Scientist: What are we starting from, and how does it sit?

Colleague: The target is the tyrosine-protein phosphatase domain of zebrafish serine/threonine/tyrosine-interacting-like protein 2. All structures and binding changes here come from computer predictions, not measurements.

Scientist: I have the target sequence: SPVDEVWPNVFIAEKSVAVNKGRLKRLGITHVLNAAHGTGVYTGPLFYSGMNIHYMGIEVDDFPDADISPHFRSCAEFLDDALLTHRGKVLVDSMMGVSRSAVLVAAYLMIFQNMSIMEALLEIRKKRAISPNEGFIKQLRQLNETLME

And the starting minibinder: ESNEEFNKAVEKIMKESDELLKKYGIKPKDGPQLLIYEVFLALIQYGIEQAEESYKEFKKFIKKHYGNGKDKKLLKEFAEKLRKSAKERAEQ

This is the structural model for those sequences.
């Protein structure tokens, strides 16, 4: 599936969904977190102009040696604010919606829903066939250790 | 692999690992949760077949070392072994 609701009001999607404004309207998306901003999915506040969509983009490549961890907390806060303060629906997209997107949603579940790395990744995988790269998994293990201290 | 096949594998591994740990009087908080994480990370990264192989390694470890689950250094070393072996099998 090109888009799946992996947590209440949180959707992971590939590029084809992120650029489909009609589909985002039908889903009721109020927030977009673009995990491939400038690196394959060329959306943004201007692209979504007139849709009342809150937008955040991060620039990270889907390679094991890429460092996604500096974005964990800010992206998790964006999701938490969208869900609790705005009572909205968040799309988290990347090229294929299986690695960068999955890792950022997992970080949110770990930080704000007090899940272990296992619980977070299993919760997402129940809804979407994700495939995070091994470097991002290592970075999530490091986050898990920090949160358990 | 379908979500249903994945979910069945998760349930099977959780049930079997829980029963195995109870059989040997081992509480998850005594350290084996780290090894269970690696089995499930193999499931997510490499699929059901590799997770089942990692689970077999976990089971052999528990049977060989039951009562030693409190040794955090031994558990960390074995967790790293599980991680490396799952990656190596998946790459072959």
């Amino acid at each position: 599936s090109p888009v799946d609701e992996v947590w209440p009001n949180v959707f992971i999607a590939e590029k084809s969904v992120a650029v489909n404004k009609g589909r985002l309207k039908r889903l009721g998306i109020t927030h977009v977190l673009n995990a491939a901003h400038g690196t394959g999915v060329y959306t943004g506040p201007l692209f979504y102009s007139g849709m009342n969509i809150h937008y955040m983009g991060i620039e990270v490549d889907d390679f094991p040696d890429a460092d996604i961890s500096p974005h964990f907390r800010s992206c998790a806060e964006f999701l938490d604010d969208a869900l609790l303060t705005h009572r909205g629906k968040v799309l988290v997209d990347s090229m294929m919606g299986v690695s960068r997107s999955a890792v950022l949603v997992a970080a949110y579940l770990m930080i704000f829903q007090n899940m272990s790395i296992m619980e977070a990744l299993l919760e997402i995988r129940k809804k979407r066939a994700i495939s995070p790269n091994e470097g991002f998994i290592k970075q999530l293990r490091q986050l898990n250790e920090t949160l358990m201290e | 692999e379908s979500n249903e096949e994945f979910n069945k594998a998760v349930e099977k591994i959780m049930k079997e690992s829980d029963e195995l740990l109870k059989k040997y009087g081992i509480k998850p908080k005594d350290g084996p949760q780290l090894l269970i994480y690696e089995v499930f990370l193999a499931l997510i990264q490499y699929g059901i077949e590799q997770a089942e192989e990692s689970y077999k390694e976990f089971k052999k470890f528990i049977k060989k070392h039951y009562g030693n689950g409190k040794d955090k250094k031994l558990l960390k070393e074995f967790a790293e072994k599980l991680r490396k072996s799952a990656k190596e099998r998946a790459e072959q």

Colleague: The binder has 92 residues, so every higher number belongs to the target. Its second helix lays Y37, F40, L41, I44 and Q45 across a hydrophobic patch formed by I117, M118, L121, L122 and I137. F6 and V10 join from the first helix. Around the edge, E1 and N3 hydrogen-bond to R125, E38 pairs with R141, and K87 with E134.

Scientist: The first round is Y37D with E53S. Should I worry about binding?

Colleague: Yes, it is predicted to worsen sharply. Y37 rests against S116, I117 and M118, while E53 has no lasting contact. The variant cannot be placed reliably, and neither substitution can be singled out.

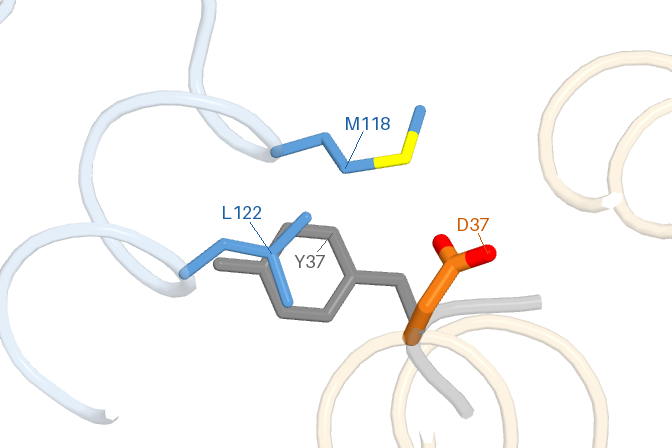
Y37D near target M118 and L122, with the old binder overlaid on the new pose, the old side chain gray, the new orange and target residues blue. These views use one predicted model apiece and draw its polar contacts as dashes; the text follows the consensus of the predictions, so the two can differ.

Scientist: Does L75V improve binding?

Colleague: Yes, in the prediction, and it becomes the working design. Neither side chain at this fourth-helix position stays in touch with the target, so contacts don't explain the gain.

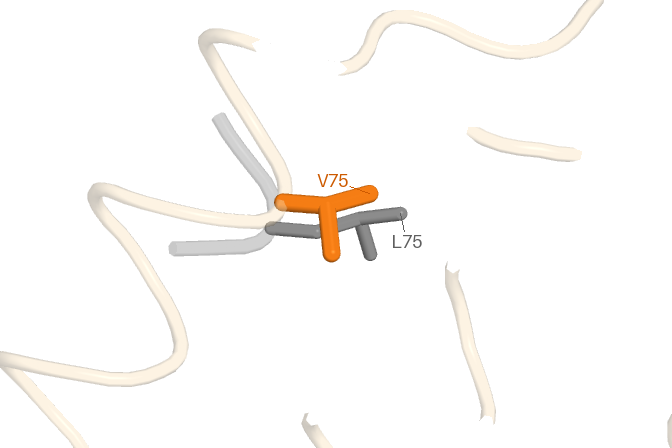
L75V, with no target residue close enough to draw.

Scientist: Judge N7W with E38M: does binding drop?

Colleague: Yes, predicted binding drops steeply. N7 only grazes K126, but E38 makes a salt bridge that uncharged methionine cannot. That may contribute, though there is no dependable pose to inspect.

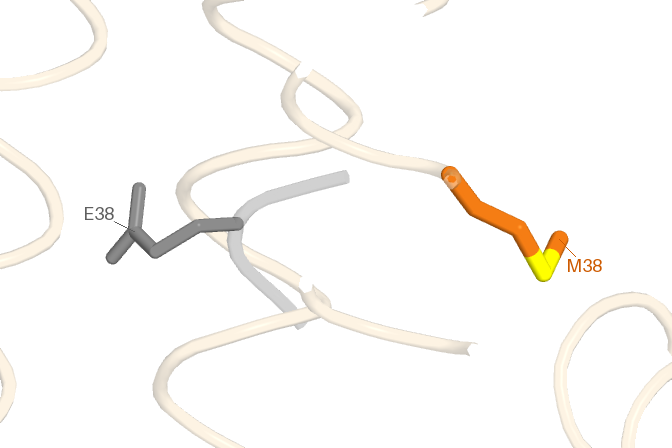
E38M, with the old binder overlaid on the new pose and no target residue within drawing range.

Scientist: Consider E1Y with I44M. Does it raise, lower or preserve binding?

Colleague: It lowers computed binding greatly. In the working design, E1 pairs with R125 and I44 nestles against L121 and L122. The variant gives up both a charge and a branched shape, and finds no convincing placement.

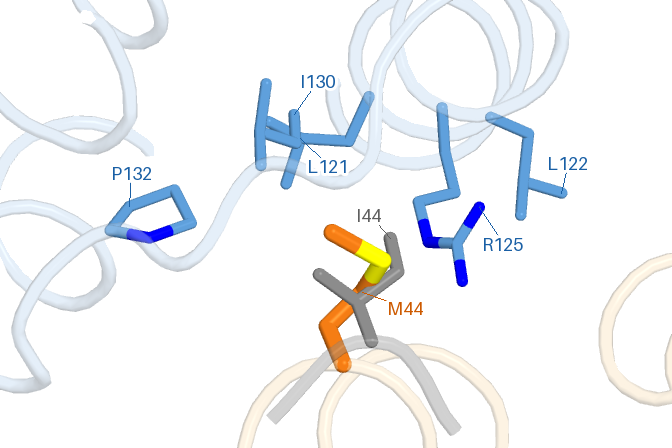
I44M among target L121, L122, R125, I130 and P132.

Scientist: Is Y37D with N68D neutral?

Colleague: Yes, roughly, by prediction, so it isn't kept. Of tyrosine's three partners, the short aspartate retains only M118, and L41 leaves I137. Loop position 68 stays clear of the target. So D37 can be tolerated.

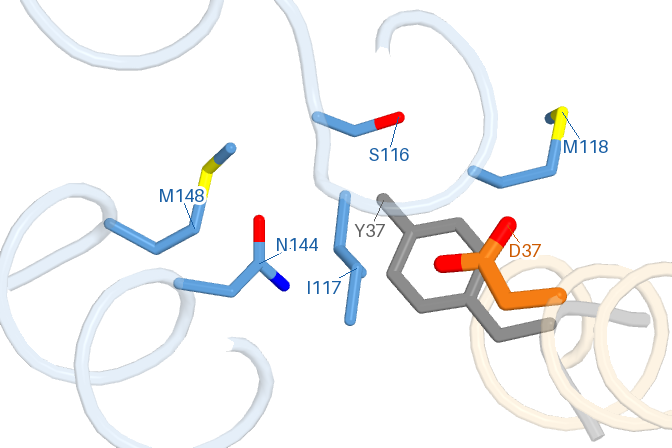
Y37D beside target S116, I117 and M118.

Scientist: Would Q45L help or hurt?

Colleague: It is expected to hurt. Glutamine lies against I137, whereas leucine only brushes it and P132. Hydrogen bonds appear elsewhere, but Y37 loses I117 and L41 loses I137, suggesting looser packing.

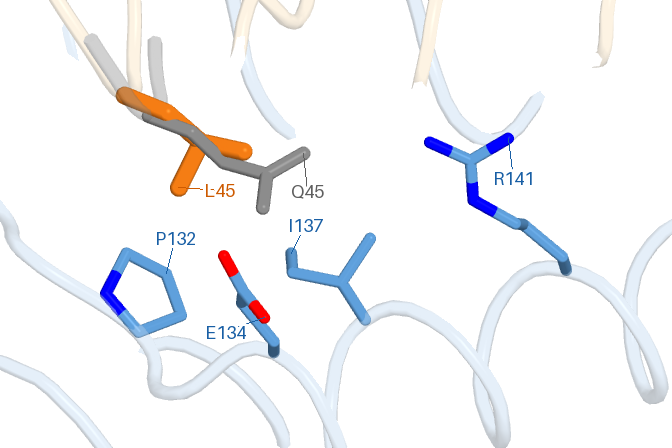
Q45L near target P132, E134 and I137.

Scientist: Should Y37D with K64E worry me?

Colleague: No, predicted binding improves slightly, and both carry forward. Position 37 again keeps only M118, and position 64, in the third helix, has no stable target partner. The contacts leave this gain unexplained.

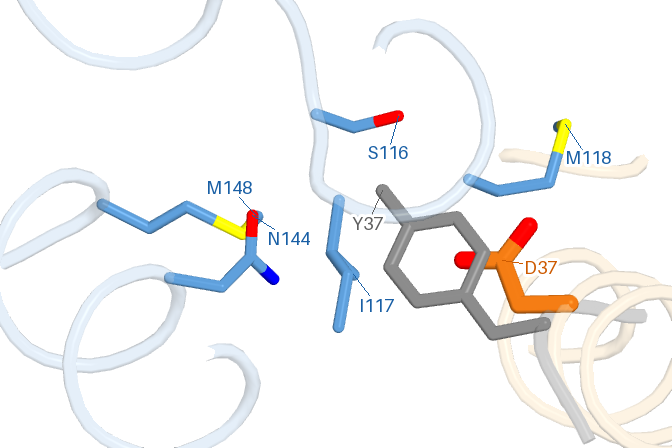
Y37D with target S116, I117 and M118.

Scientist: Does D37F improve binding?

Colleague: No, modelled binding gets worse. The ring reaches I117 and R141 as well as M118, but L41 loses I117 and Q45 loses I137. In this background, its extra reach may come at its neighbours' expense.

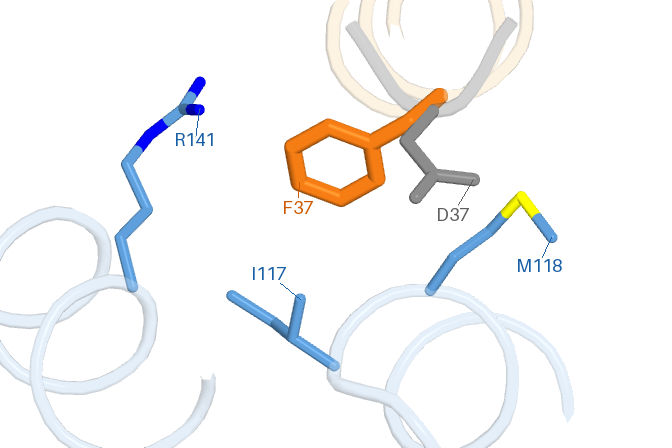
D37F beside target I117, M118 and R141.

Scientist: Judge N3D with F40Y: does binding drop?

Colleague: Yes, a large drop is predicted. Position 3 trades its hydrogen bond to R125 for a salt bridge, position 40 still meets M118 and L122, and L41 loses I117. Burying a hydroxyl or a charge can be costly, so either substitution could be responsible.

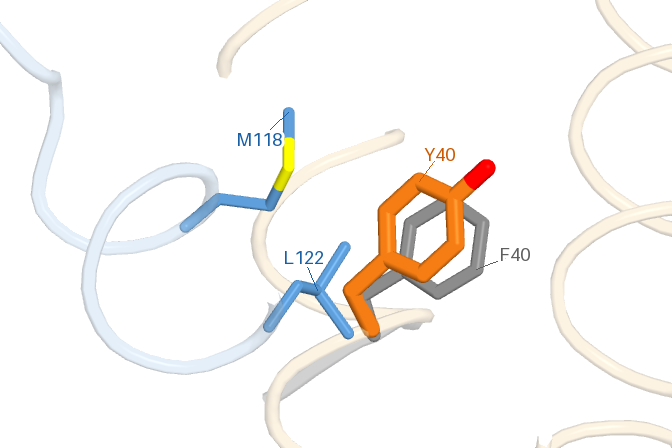
F40Y beside target M118 and L122.

Scientist: Does E1D with Q45S raise, lower or preserve binding?

Colleague: It lowers it, by prediction. Either acid at position 1 only skims R125. The visible difference is that little serine no longer reaches I137, a plausible but unisolated cause.

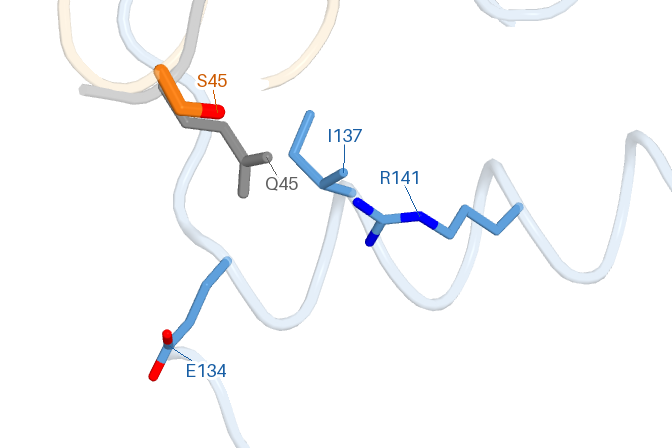
Q45S near target E134, I137 and R141.

Scientist: Is Q45L neutral on the current working design?

Colleague: Yes, it is computed to be about neutral, and isn't adopted. Leucine now settles against P132 and I137. I44 gains I130 and R83 switches from R141 to E134, but F40 loses M118 and L41 loses I117, so the changes may cancel.

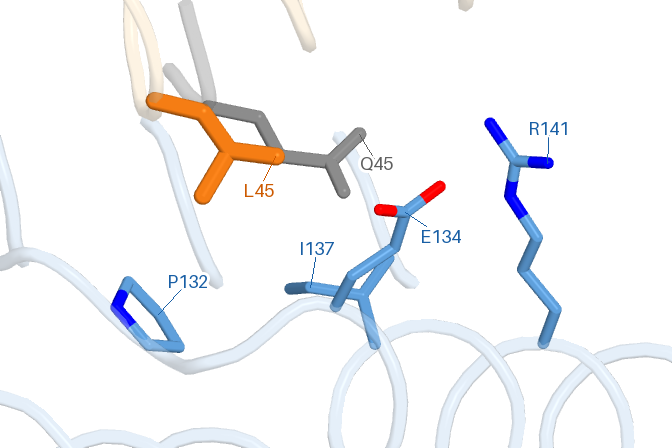
Q45L with target P132, E134 and I137.

Scientist: Would F6Y help or hurt?

Colleague: Neither, really, in the prediction, so F6 stays. Phenylalanine touches L122 and R125, while the more polar tyrosine keeps only R125, at no apparent cost.

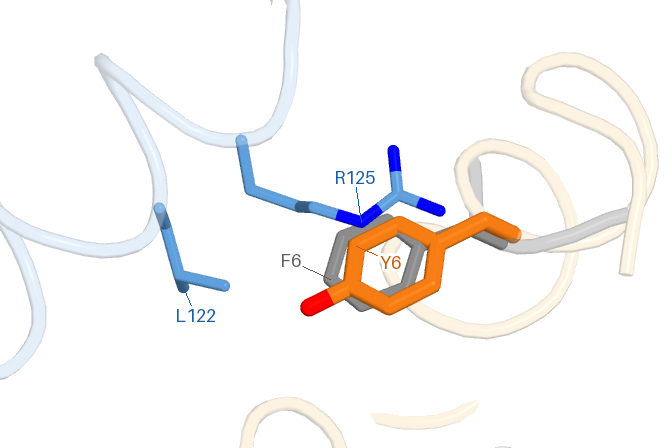
F6Y beside target L122 and R125.

Scientist: Should I be concerned about E38D?

Colleague: Yes, binding is predicted to be far worse. The R141 salt bridge survives, but L41 loses I117 and Q45 loses I137. Aspartate is one carbon shorter, so holding that bridge may pull the helix out of position.

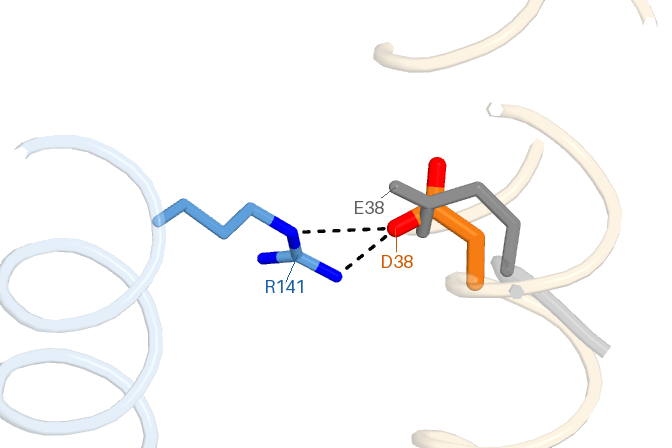
E38D beside target R141.

Scientist: Does I44V improve binding?

Colleague: No, it probably weakens predicted binding. Isoleucine sits firmly on L121 and L122, while valine only grazes them and P132. The smaller side chain may underfill this spot.

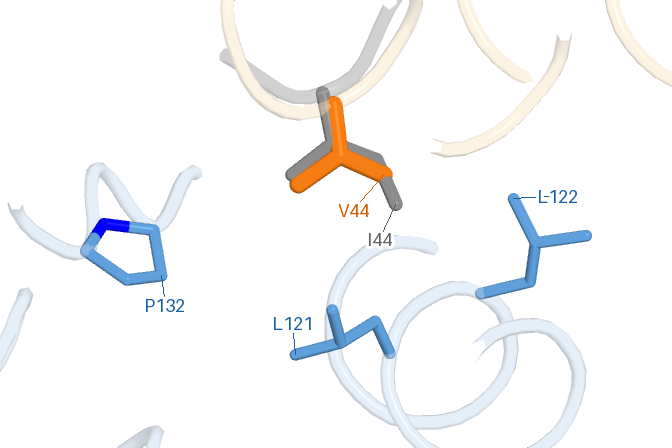
I44V near target L121, L122 and P132.

Scientist: Judge E38W with I44Y: does binding drop?

Colleague: Yes, computed binding falls a long way. Bulky aromatics replace both the acid facing R141 and the isoleucine on L121 and L122. Lost charge or crowding could explain it, but no trustworthy pose emerges.

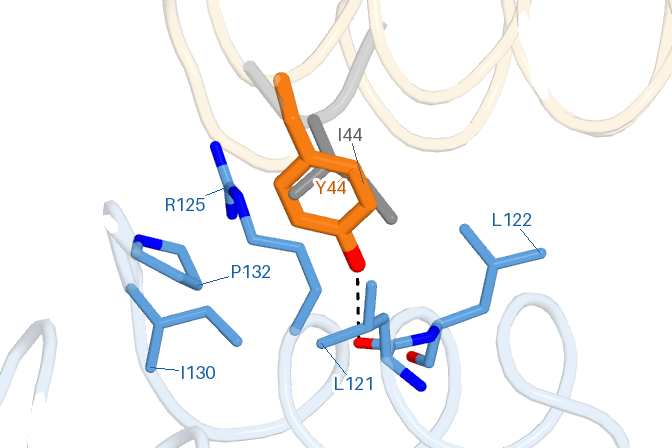
I44Y among target L121, L122, R125, I130 and P132.

Scientist: Consider M14K. Does it raise, lower or preserve binding?

Colleague: It raises predicted binding slightly and joins the working design. This first-helix methionine just brushes L122, and lysine makes no persistent contact. A charge may suit a position facing water, though the contacts offer no explanation.

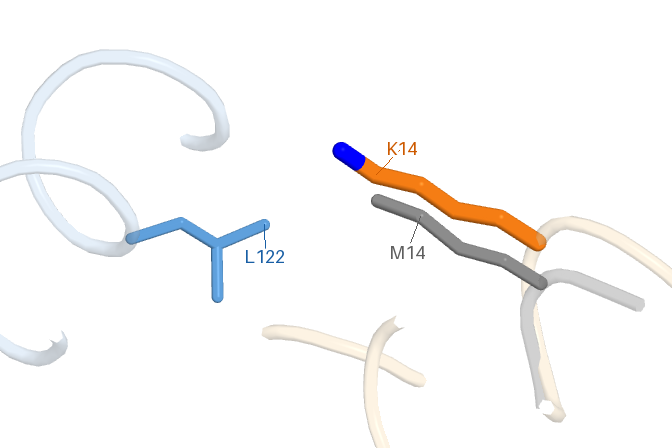
M14K near target L122.

Scientist: Is D37F with G69L neutral?

Colleague: No, it is modelled as slightly beneficial, and both are kept. F37 adds I117 and R141 to its M118 contact, while loop position 69 stays off the target. L41 gains I137, K87 leans on E134, and N3 bonds to the K127 backbone, although Q45 loses I137 and R83 loses R141. This round alone cannot divide the credit.

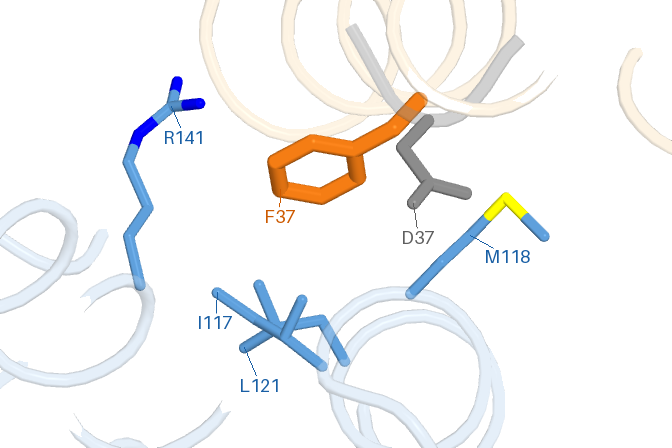
D37F among target I117, M118, L121 and R141.

Scientist: Would N3D with L41E help or hurt?

Colleague: It is predicted to hurt badly. N3 hydrogen-bonds to R125 and the backbone of K126 and K127, and L41 covers I137. Afterwards, each has only a salt bridge, D3 to R125 and E41 to R141. Aspartate lacks asparagine's hydrogen-bond donor, and glutamate puts charge on a greasy surface, so the new bridges seem poor compensation.

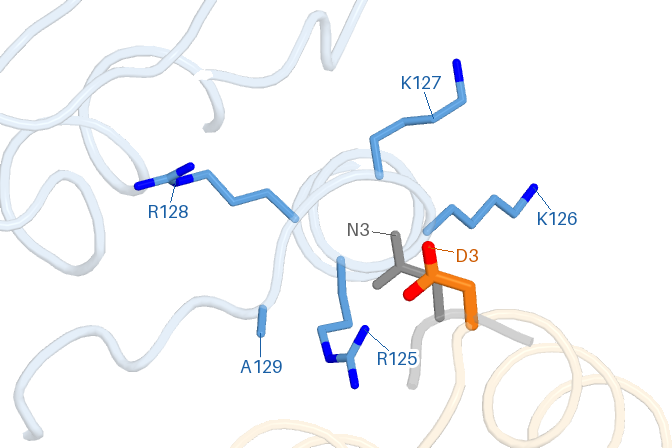
N3D beside target R125, K126 and K127.

Scientist: Is F37D anything to worry about?

Colleague: Yes, binding is expected to worsen, so F37 stays. Aspartate keeps I117 and M118 but loses R141. Some packing appears elsewhere, while hydrogen bonds from E1 to R125 and N3 to K127 disappear. The ring is preferred here, the reverse of the earlier single substitution, so its value seems to depend on the surrounding sequence.

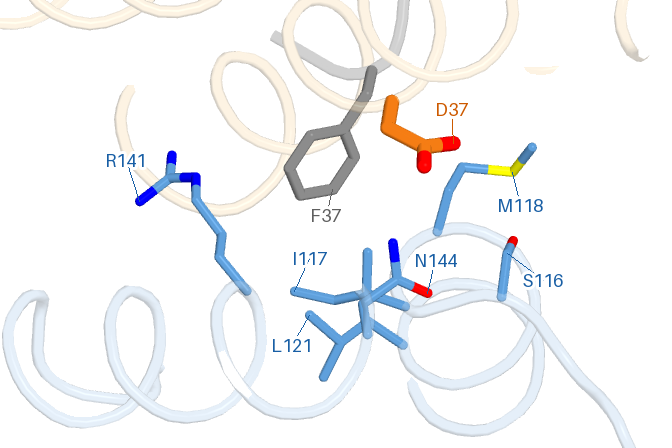
F37D among target I117, M118, L121 and R141.

Scientist: Which design comes out best overall?

Colleague: The one carrying M14K, Y37F, K64E, G69L and L75V: ESNEEFNKAVEKIKKESDELLKKYGIKPKDGPQLLIFEVFLALIQYGIEQAEESYKEFKKFIKEHYGNLKDKKLVKEFAEKLRKSAKERAEQ

It is predicted to bind far better than the start, with moderate confidence in its interface.

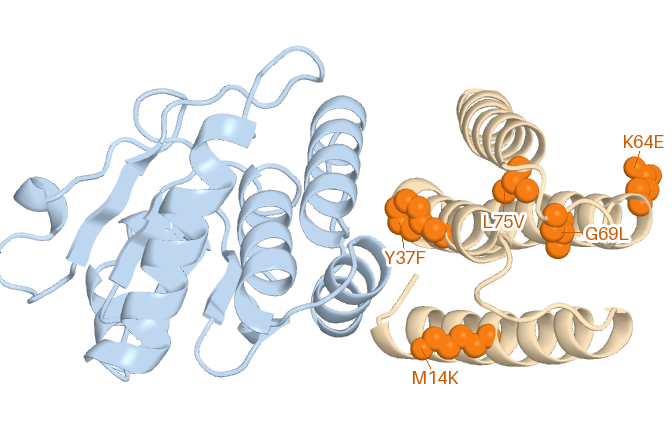
The final complex, with the target pale blue, the binder pale orange and side chains that differ from the start as orange spheres.

Scientist: So what does this target want from a binder?

Colleague: The predictions favor a closely fitted hydrophobic centre: F40 on M118 and L122, L41 on I137, a full-sized isoleucine at 44 on L121 and L122, and an aromatic ring at 6 against R125. Phenylalanine at 37 suits the final background, though not every one.

Around that centre, they favor polar groups with suitable reach: glutamate at 38 for R141, asparagine at 3 for R125 and the nearby backbone, and glutamine at 45, which ends up bonded to the P132 backbone. Y46 and K87 meet E134, although neither is varied.

They argue against shortening 38 and probably 44. Less directly, since the evidence comes from paired substitutions, they disfavor acids at 3 or 41 and removing the charge at 38. A new salt bridge alone is no promise of better predicted binding, and positions outside the interface deserve attention, since most of the retained substitutions lie there.